The target is the ribonuclease P protein component from Candidatus Saccharibacteria, part of the enzyme that trims precursor tRNAs. Every structure and binding outcome here is computed from predicted interfaces; none has been measured in a laboratory.

Target sequence: MLAQKHRFHGHASLKYVYRNGAVSRSRLFMVRAVPNSRRMDPRCSVVVSKKVLKSAVGRNRIRRRVYHLLHARLAEFVGAQDVVVMVCTAEVALVPYEELMAQLYTQLTDVGVFAPQE

Starting binder, a 66-residue minibinder: QPPFFFNLEWARELLGSSPDVKKDAKQQIKETKEELKEGKMSEEDAEFFIEFYEDVIDQAAEAEKQ

The starting design is modelled as three helices. Helix 1 sets W10 against target residues R43, C44, S45 and D82 to V84, while E13 forms a salt bridge with target R39. Helix 2 adds Q28, hydrogen bonded to target H11, and E35, paired with target K15. Helix 3 supplies most of the contact: F48, F49 and F52 cover a patch around target L14, Y18, V47 and M86, and D55 and D58 face the basic residues R59 and R63. The starting design is the first reference; any variant predicted to bind better replaces it.

Trial 1: E51N/D55N

Explain whether the E51N/D55N variant gains or loses predicted affinity compared with the reference.

Result: It is predicted to gain affinity, by a large margin, and becomes the reference. Both residues sit on helix 3. E51 packs against target S49 and M86; N51 touches them only lightly. D55 has a salt bridge with target R63 and a hydrogen bond to the backbone of V48. N55 exchanges the salt bridge for a hydrogen bond to R63 and also reaches the backbone of V46. A neutral amide may suit this mix of backbone and side-chain partners, though the two substitutions are not separated.

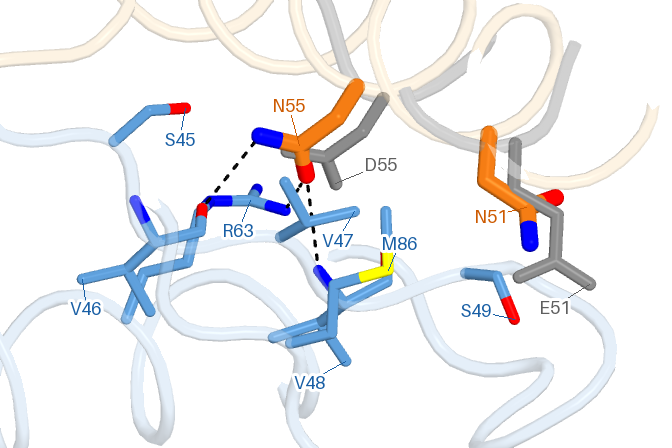
Close-up of E51N/D55N with target residues S45 to S49, R63 and M86; the old side chains are gray, the new ones orange and the target's residues blue. These views use one predicted model apiece and draw its polar contacts as dashes; the discussion ignores those that don't recur across predictions.

Trial 2: E44K/D45A

Might the E44K/D45A variant be expected to bind the target more poorly?

Result: No; it is predicted to bind better, and both substitutions are carried forward. At the start of helix 3, residue 44 only grazes target Y18 before and after, losing a light touch on R25. D45 packs on Y18 and hydrogen bonds to it; A45 still packs there, with its backbone now making the hydrogen bond. A small nonpolar side chain may sit more easily than an acid against the aromatic Y18, but the shared result leaves this unproven.

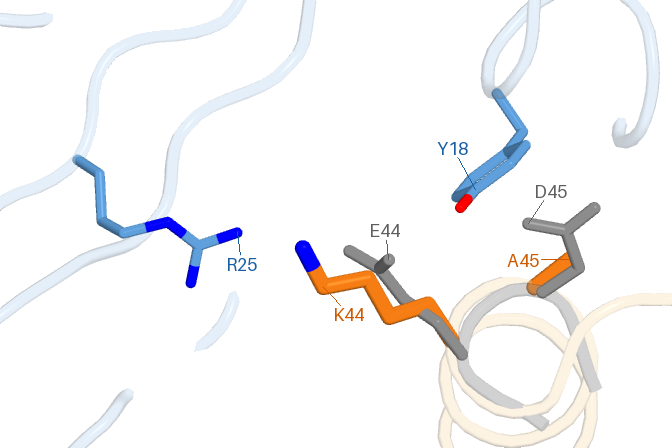
Close-up of E44K/D45A with target residues Y18 and R25.

Trial 3: N7Q/S17Y/T32S/E47Q

In terms of predicted binding, is the N7Q/S17Y/T32S/E47Q variant an improvement or a regression over the reference?

Result: Neither; it is predicted to perform about on par, and the reference stays. On helix 1, Q7 packs on target Y67, where N7 has no steady partner. Y17, in a loop, meets nothing, as S17 did. S32 gives up a faint touch on H11, and residue 47 stays lightly placed near K51. Elsewhere, binder F6 gains packing on C44 and L74, while F4, F5 and Q28 lose contacts. These gains and losses may simply offset one another.

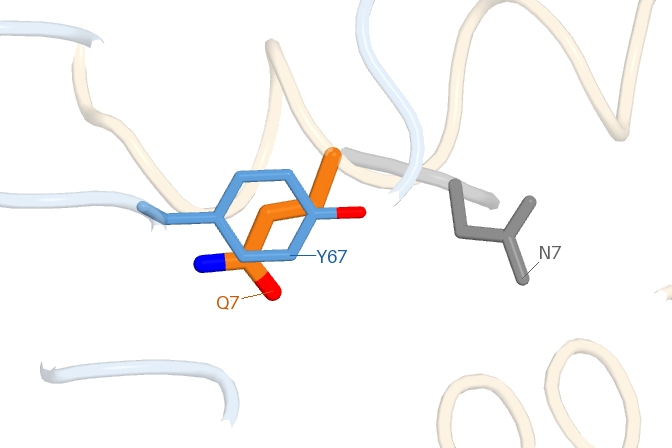
Close-up of N7Q with target residue Y67, the old binder laid onto the new pose.

Trial 4: E35G/Y53F

Give me a call on E35G/Y53F: keep, cut, or indifferent?

Result: Cut; binding is predicted to worsen. On helix 2, E35 has a salt bridge with target K15, and G35 has no side chain to replace it. On helix 3, Y53 packs on L14 and hydrogen bonds to H11; F53 packs on both but cannot make that bond. Losing these polar links is a likely cause, although the blame cannot be divided between the two.

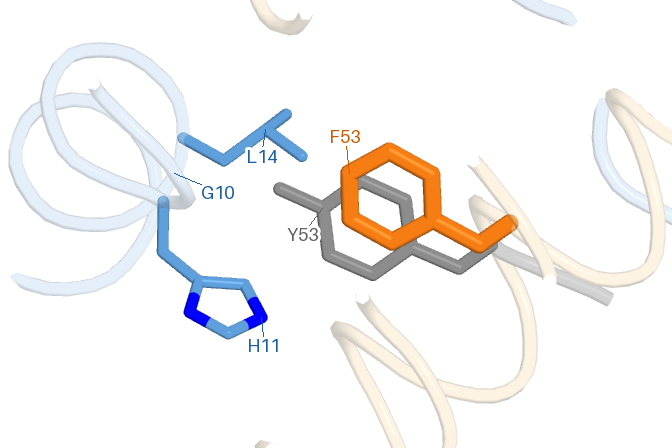
Close-up of Y53F with target residues G10, H11 and L14.

Trial 5: F48V/N55Y

Explain whether the F48V/N55Y variant gains or loses predicted affinity compared with the reference.

Result: It is predicted to lose affinity, and heavily. In the reference, F48 lies across target L14, Y18, M30, R32, V84 and M86, while N55 bonds to R63 and to the backbone of V46 and V48. The variant has no reliably modelled pose, so its new contacts cannot be read. Valine's smaller bulk probably covers less of the F48 patch, but Y55 may matter as much.

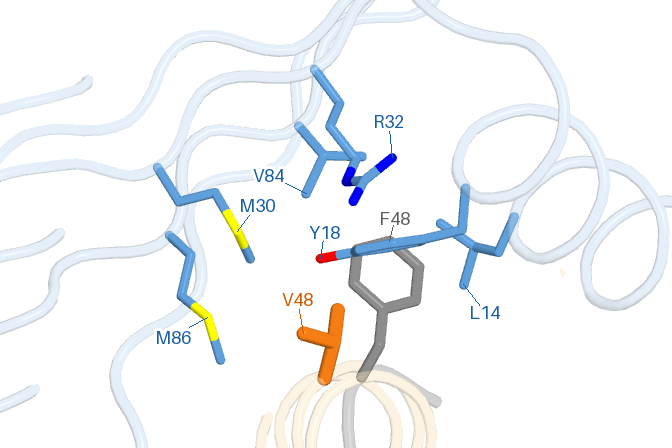
Close-up of F48V with target residues L14, Y18, M30, R32, V84 and M86.

Trial 6: F6I/W10F/F48L/F49L

Might the F6I/W10F/F48L/F49L variant be expected to bind the target more poorly?

Result: Yes, much poorer binding is predicted. L48 keeps only Y18 and M86 from F48's wide set of target contacts. L49 holds L14, K15 and Y18 but drops H11. On helix 1, I6 still packs on Y67, and F10 still covers R43, C44 and S45, even adding D82 and V84. Binder A45 also loses its hold on Y18. The likeliest inference is that four smaller side chains together fill the interface less well.

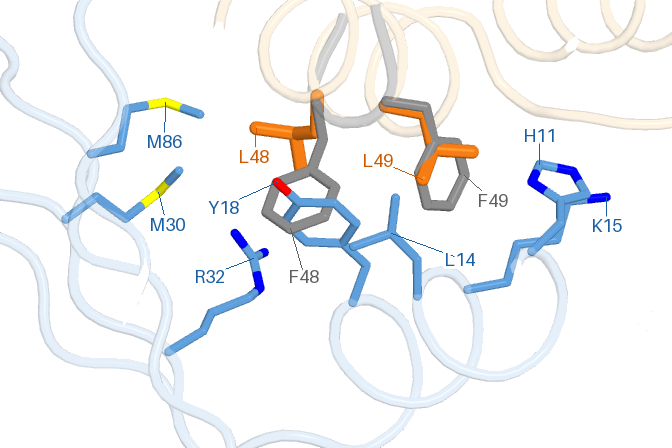
Close-up of F48L/F49L with target residues H11, L14, K15, Y18, M30, R32 and M86.

Trial 7: P3A/K44A/Q59E

In terms of predicted binding, is the P3A/K44A/Q59E variant an improvement or a regression over the reference?

Result: An improvement, by prediction, so all three substitutions join the reference. Position 3, in the leading loop, touches nothing either way, and residue 44 still only brushes Y18. On helix 3, E59 keeps Q59's packing on R63 and hydrogen bond to Y67, and adds a salt bridge with R63. An acid facing a basic residue is a plausible source of the gain. Unchanged residues move too: N7 now bonds to Y67 and the backbone of V46, and W10 to S13.

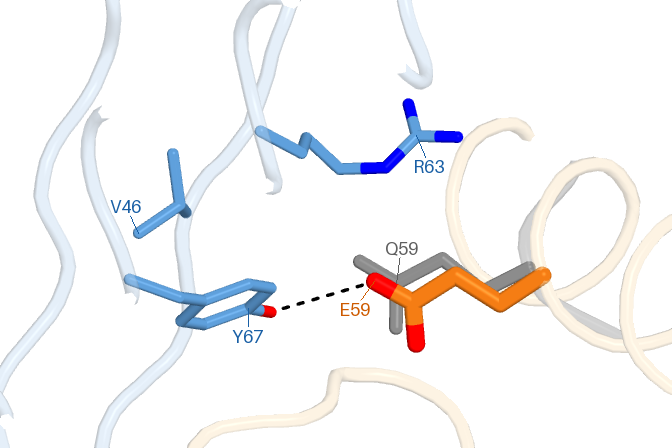
Close-up of Q59E with target residues V46, R63 and Y67.

Trial 8: F6M/F52M/Y53T

Give me a call on F6M/F52M/Y53T: keep, cut, or indifferent?

Result: Cut; binding is predicted to worsen. M6 packs on target C44 instead of Y67. M52 stays on L14 but trades S45 for V84. T53 loses Y53's packing on H11 altogether. The whole binder shifts, and N7 and W10 give up hydrogen bonds. Replacing three aromatic side chains probably loosens the fit, with no way to rank them.

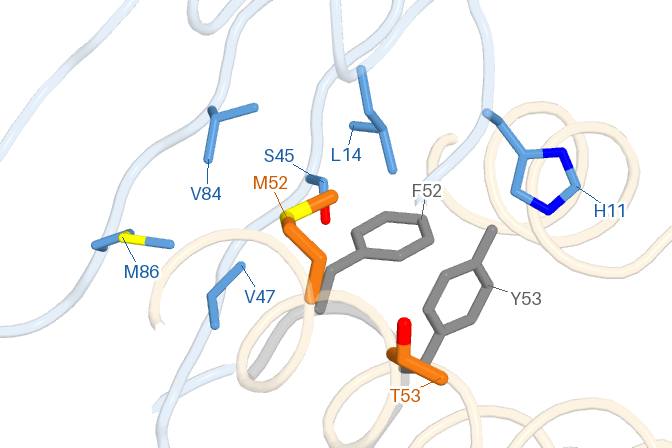
Close-up of F52M/Y53T with target residues H11, L14, S45, V47, V84 and M86.

Trial 9: L15W/D24A

Explain whether the L15W/D24A variant gains or loses predicted affinity compared with the reference.

Result: It is predicted to lose affinity. Position 15 closes helix 1 and position 24 lies on helix 2; neither has a steady target contact before or after. Nearby, the binder's own L14 stops packing on the target's L14, and E54 leaves K50, while F49 gains Y18. These small changes do not clearly explain the loss.

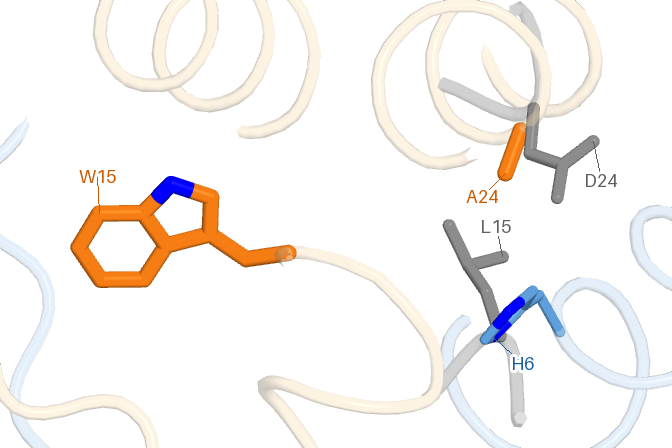
Close-up of L15W/D24A with target residue H6, the old binder laid onto the new pose.

Trial 10: E13V/F49Y

Might the E13V/F49Y variant be expected to bind the target more poorly?

Result: Yes, far poorer binding is predicted. In the reference, E13 on helix 1 forms salt bridges with target R39 and R43; V13 makes no steady contact. Y49 keeps L14 and K15, swapping H11 for Y18. The pose shifts, and N7 loses its bonds to Y67. An uncharged valine cannot pair with two arginines, which is a likely part of the cause.

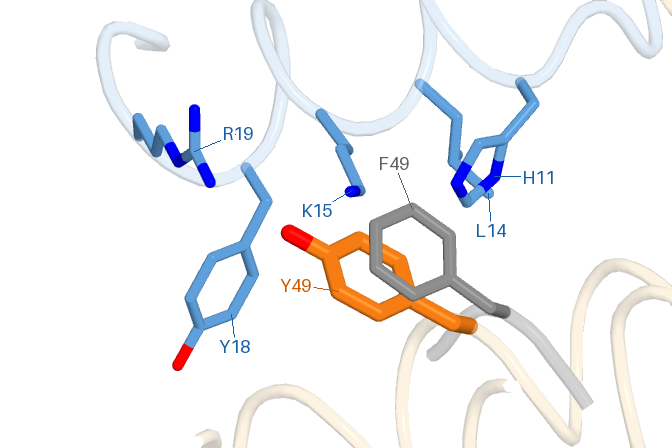
Close-up of F49Y with target residues H11, L14, K15, Y18 and R19.

Trial 11: F5L/N7H/Y53F

In terms of predicted binding, is the F5L/N7H/Y53F variant an improvement or a regression over the reference?

Result: A regression, and a large one by prediction. L5 leaves Y67, packs on R43 and gains backbone pairing with P42 and C44. H7 keeps S45 and pairs through its backbone with C44, but loses N7's hydrogen bonds to Y67 and to the backbone of V46. F53 packs on H11 and L14. The lost N7 bonds may outweigh the new backbone ones, though three substitutions share the result.

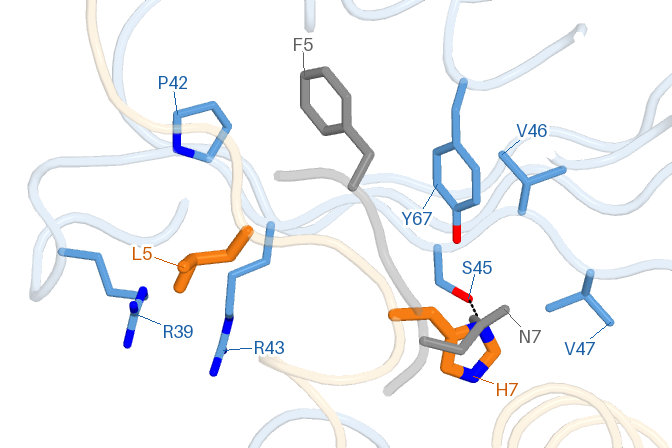
Close-up of F5L/N7H with target residues R39, P42, R43, S45, V46, V47 and Y67.

Trial 12: A3G/E13Y/E47D/F52R

Give me a call on A3G/E13Y/E47D/F52R: keep, cut, or indifferent?

Result: Cut; binding is predicted to worsen greatly. G3 touches nothing, as before, and D47 keeps the salt bridge with K51. R52 still packs on L14 and S45 and adds a hydrogen bond to S45. Y13, however, loses both salt bridges to R39 and R43. That missing charge pairing is the clearest visible loss, but R52 cannot be excused.

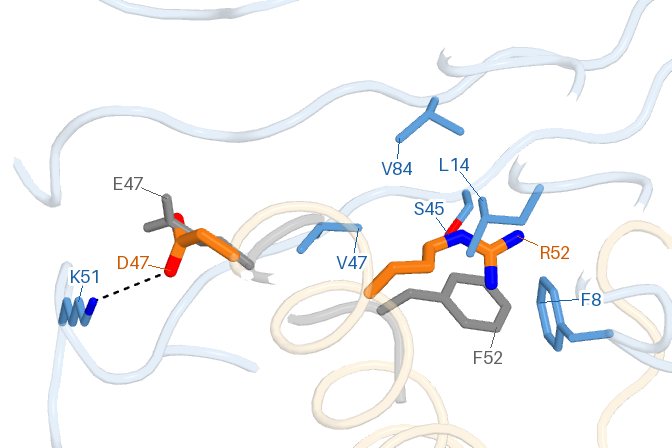
Close-up of E47D/F52R with target residues F8, L14, S45, V47, K51 and V84.

Trial 13: A3V/E62V

Explain whether the A3V/E62V variant gains or loses predicted affinity compared with the reference.

Result: It is predicted to lose affinity. V3 gains packing on target D41. Near the end of helix 3, V62 still packs on N60 but loses E62's salt bridge with R64. Meanwhile N7 loses hydrogen bonds to Y67 and the backbone of V46. The contacts do not show which change matters most.

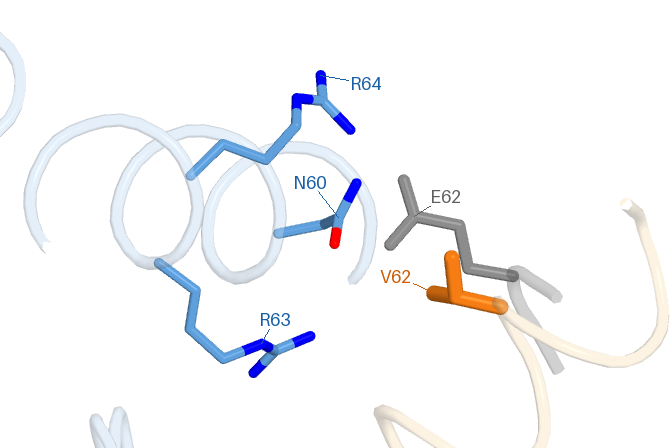
Close-up of E62V with target residues N60, R63 and R64.

Trial 14: A45I/E47L/F48L

Might the A45I/E47L/F48L variant be expected to bind the target more poorly?

Result: Yes, much poorer binding is predicted. I45 packs on K15 and Y18 but loses A45's backbone hydrogen bond to Y18. L47 loses the salt bridge with K51. L48 keeps L14 and Y18 while dropping R32, V84 and M86. Leucine probably replaces neither the charge at 47 nor the aromatic breadth at 48.

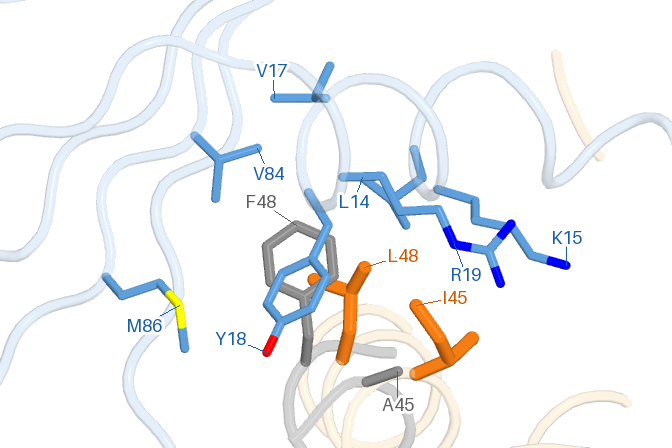
Close-up of A45I/F48L with target residues L14, K15, V17, Y18, R19, V84 and M86.

Trial 15: W10F/Q28M/E47N/N55D

In terms of predicted binding, is the W10F/Q28M/E47N/N55D variant an improvement or a regression over the reference?

Result: A regression, and a large one by prediction. F10 loses the hydrogen bond to S13 and packing on L14, V17 and V84. M28 stays on H11 without Q28's hydrogen bond, and N47 loses K51. D55 recovers a salt bridge with R63 and keeps its bond to the backbone of V48. Phenylalanine is smaller than tryptophan and lacks its polar N–H, a plausible part of the loss.

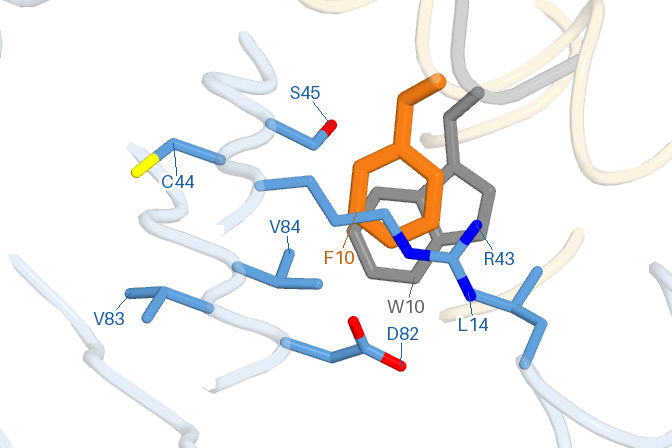
Close-up of W10F with target residues L14, R43, C44, S45 and D82 to V84.

Trial 16: L15W/D24A/Q28M/E62L

Give me a call on L15W/D24A/Q28M/E62L: keep, cut, or indifferent?

Result: Keep; binding is predicted to improve, and all four substitutions enter the reference. W15 gains a backbone hydrogen bond to target H6, and A24 still touches nothing. M28 gives up H11 for packing on G10. L62 only brushes N60 and loses the salt bridge with R64. F4 now packs on Y67 and H68. L15W/D24A alone is predicted to be worse, so the gain depends on adding Q28M and E62L; the contacts do not fully explain why.

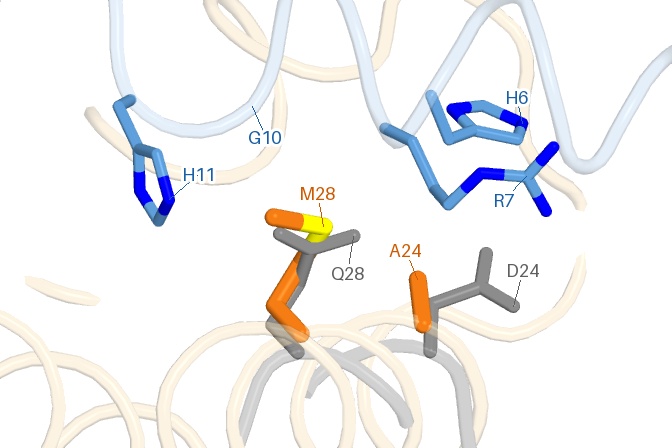
Close-up of D24A/Q28M with target residues H6, R7, G10 and H11.

What the target wants

The trial 16 variant is the overall best, predicted to bind far better than the starting design.

Final binder: QPAFFFNLEWARELWGSSPDVKKAAKQMIKETKEELKEGKMSEAAAEFFINFYENVIDEAALAEKQ

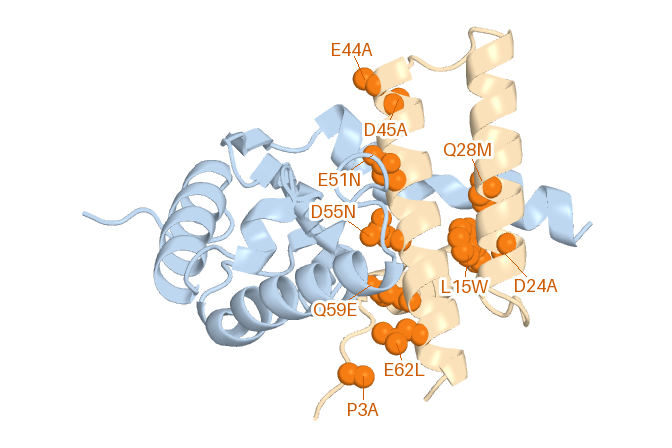
The whole final complex, with the target pale blue, the binder pale orange and the side chains that differ from the start shown as orange spheres.

The predictions favor broad aromatic side chains on the nonpolar patch. F48 matters around target L14, Y18, R32, V84 and M86: every variant with valine or leucine there falls far behind, though always alongside other substitutions. W10, F49 and F52 also appear best left aromatic, and Y53 best left as tyrosine, with the same caution.

The target's basic residues call for acids at selected positions. E13 faces R39 and R43, and both variants lacking it do much worse. E59 and D58 face R63, and E47 faces K51, although E47Q sits in a variant that merely holds level. Charge is not always the answer: N55 is favored over aspartate in the company tested, bonding to R63 and the backbone of V48, and E62 can be replaced by leucine in the final combination.

Near Y18, small A45 is favored over aspartate or isoleucine. N7 serves S45, Y67 and the backbone of V46; glutamine was tolerated before those bonds appeared, while histidine came with a large loss. The predictions advise against shrinking the aromatic core, removing E13, or judging W15 apart from its companions.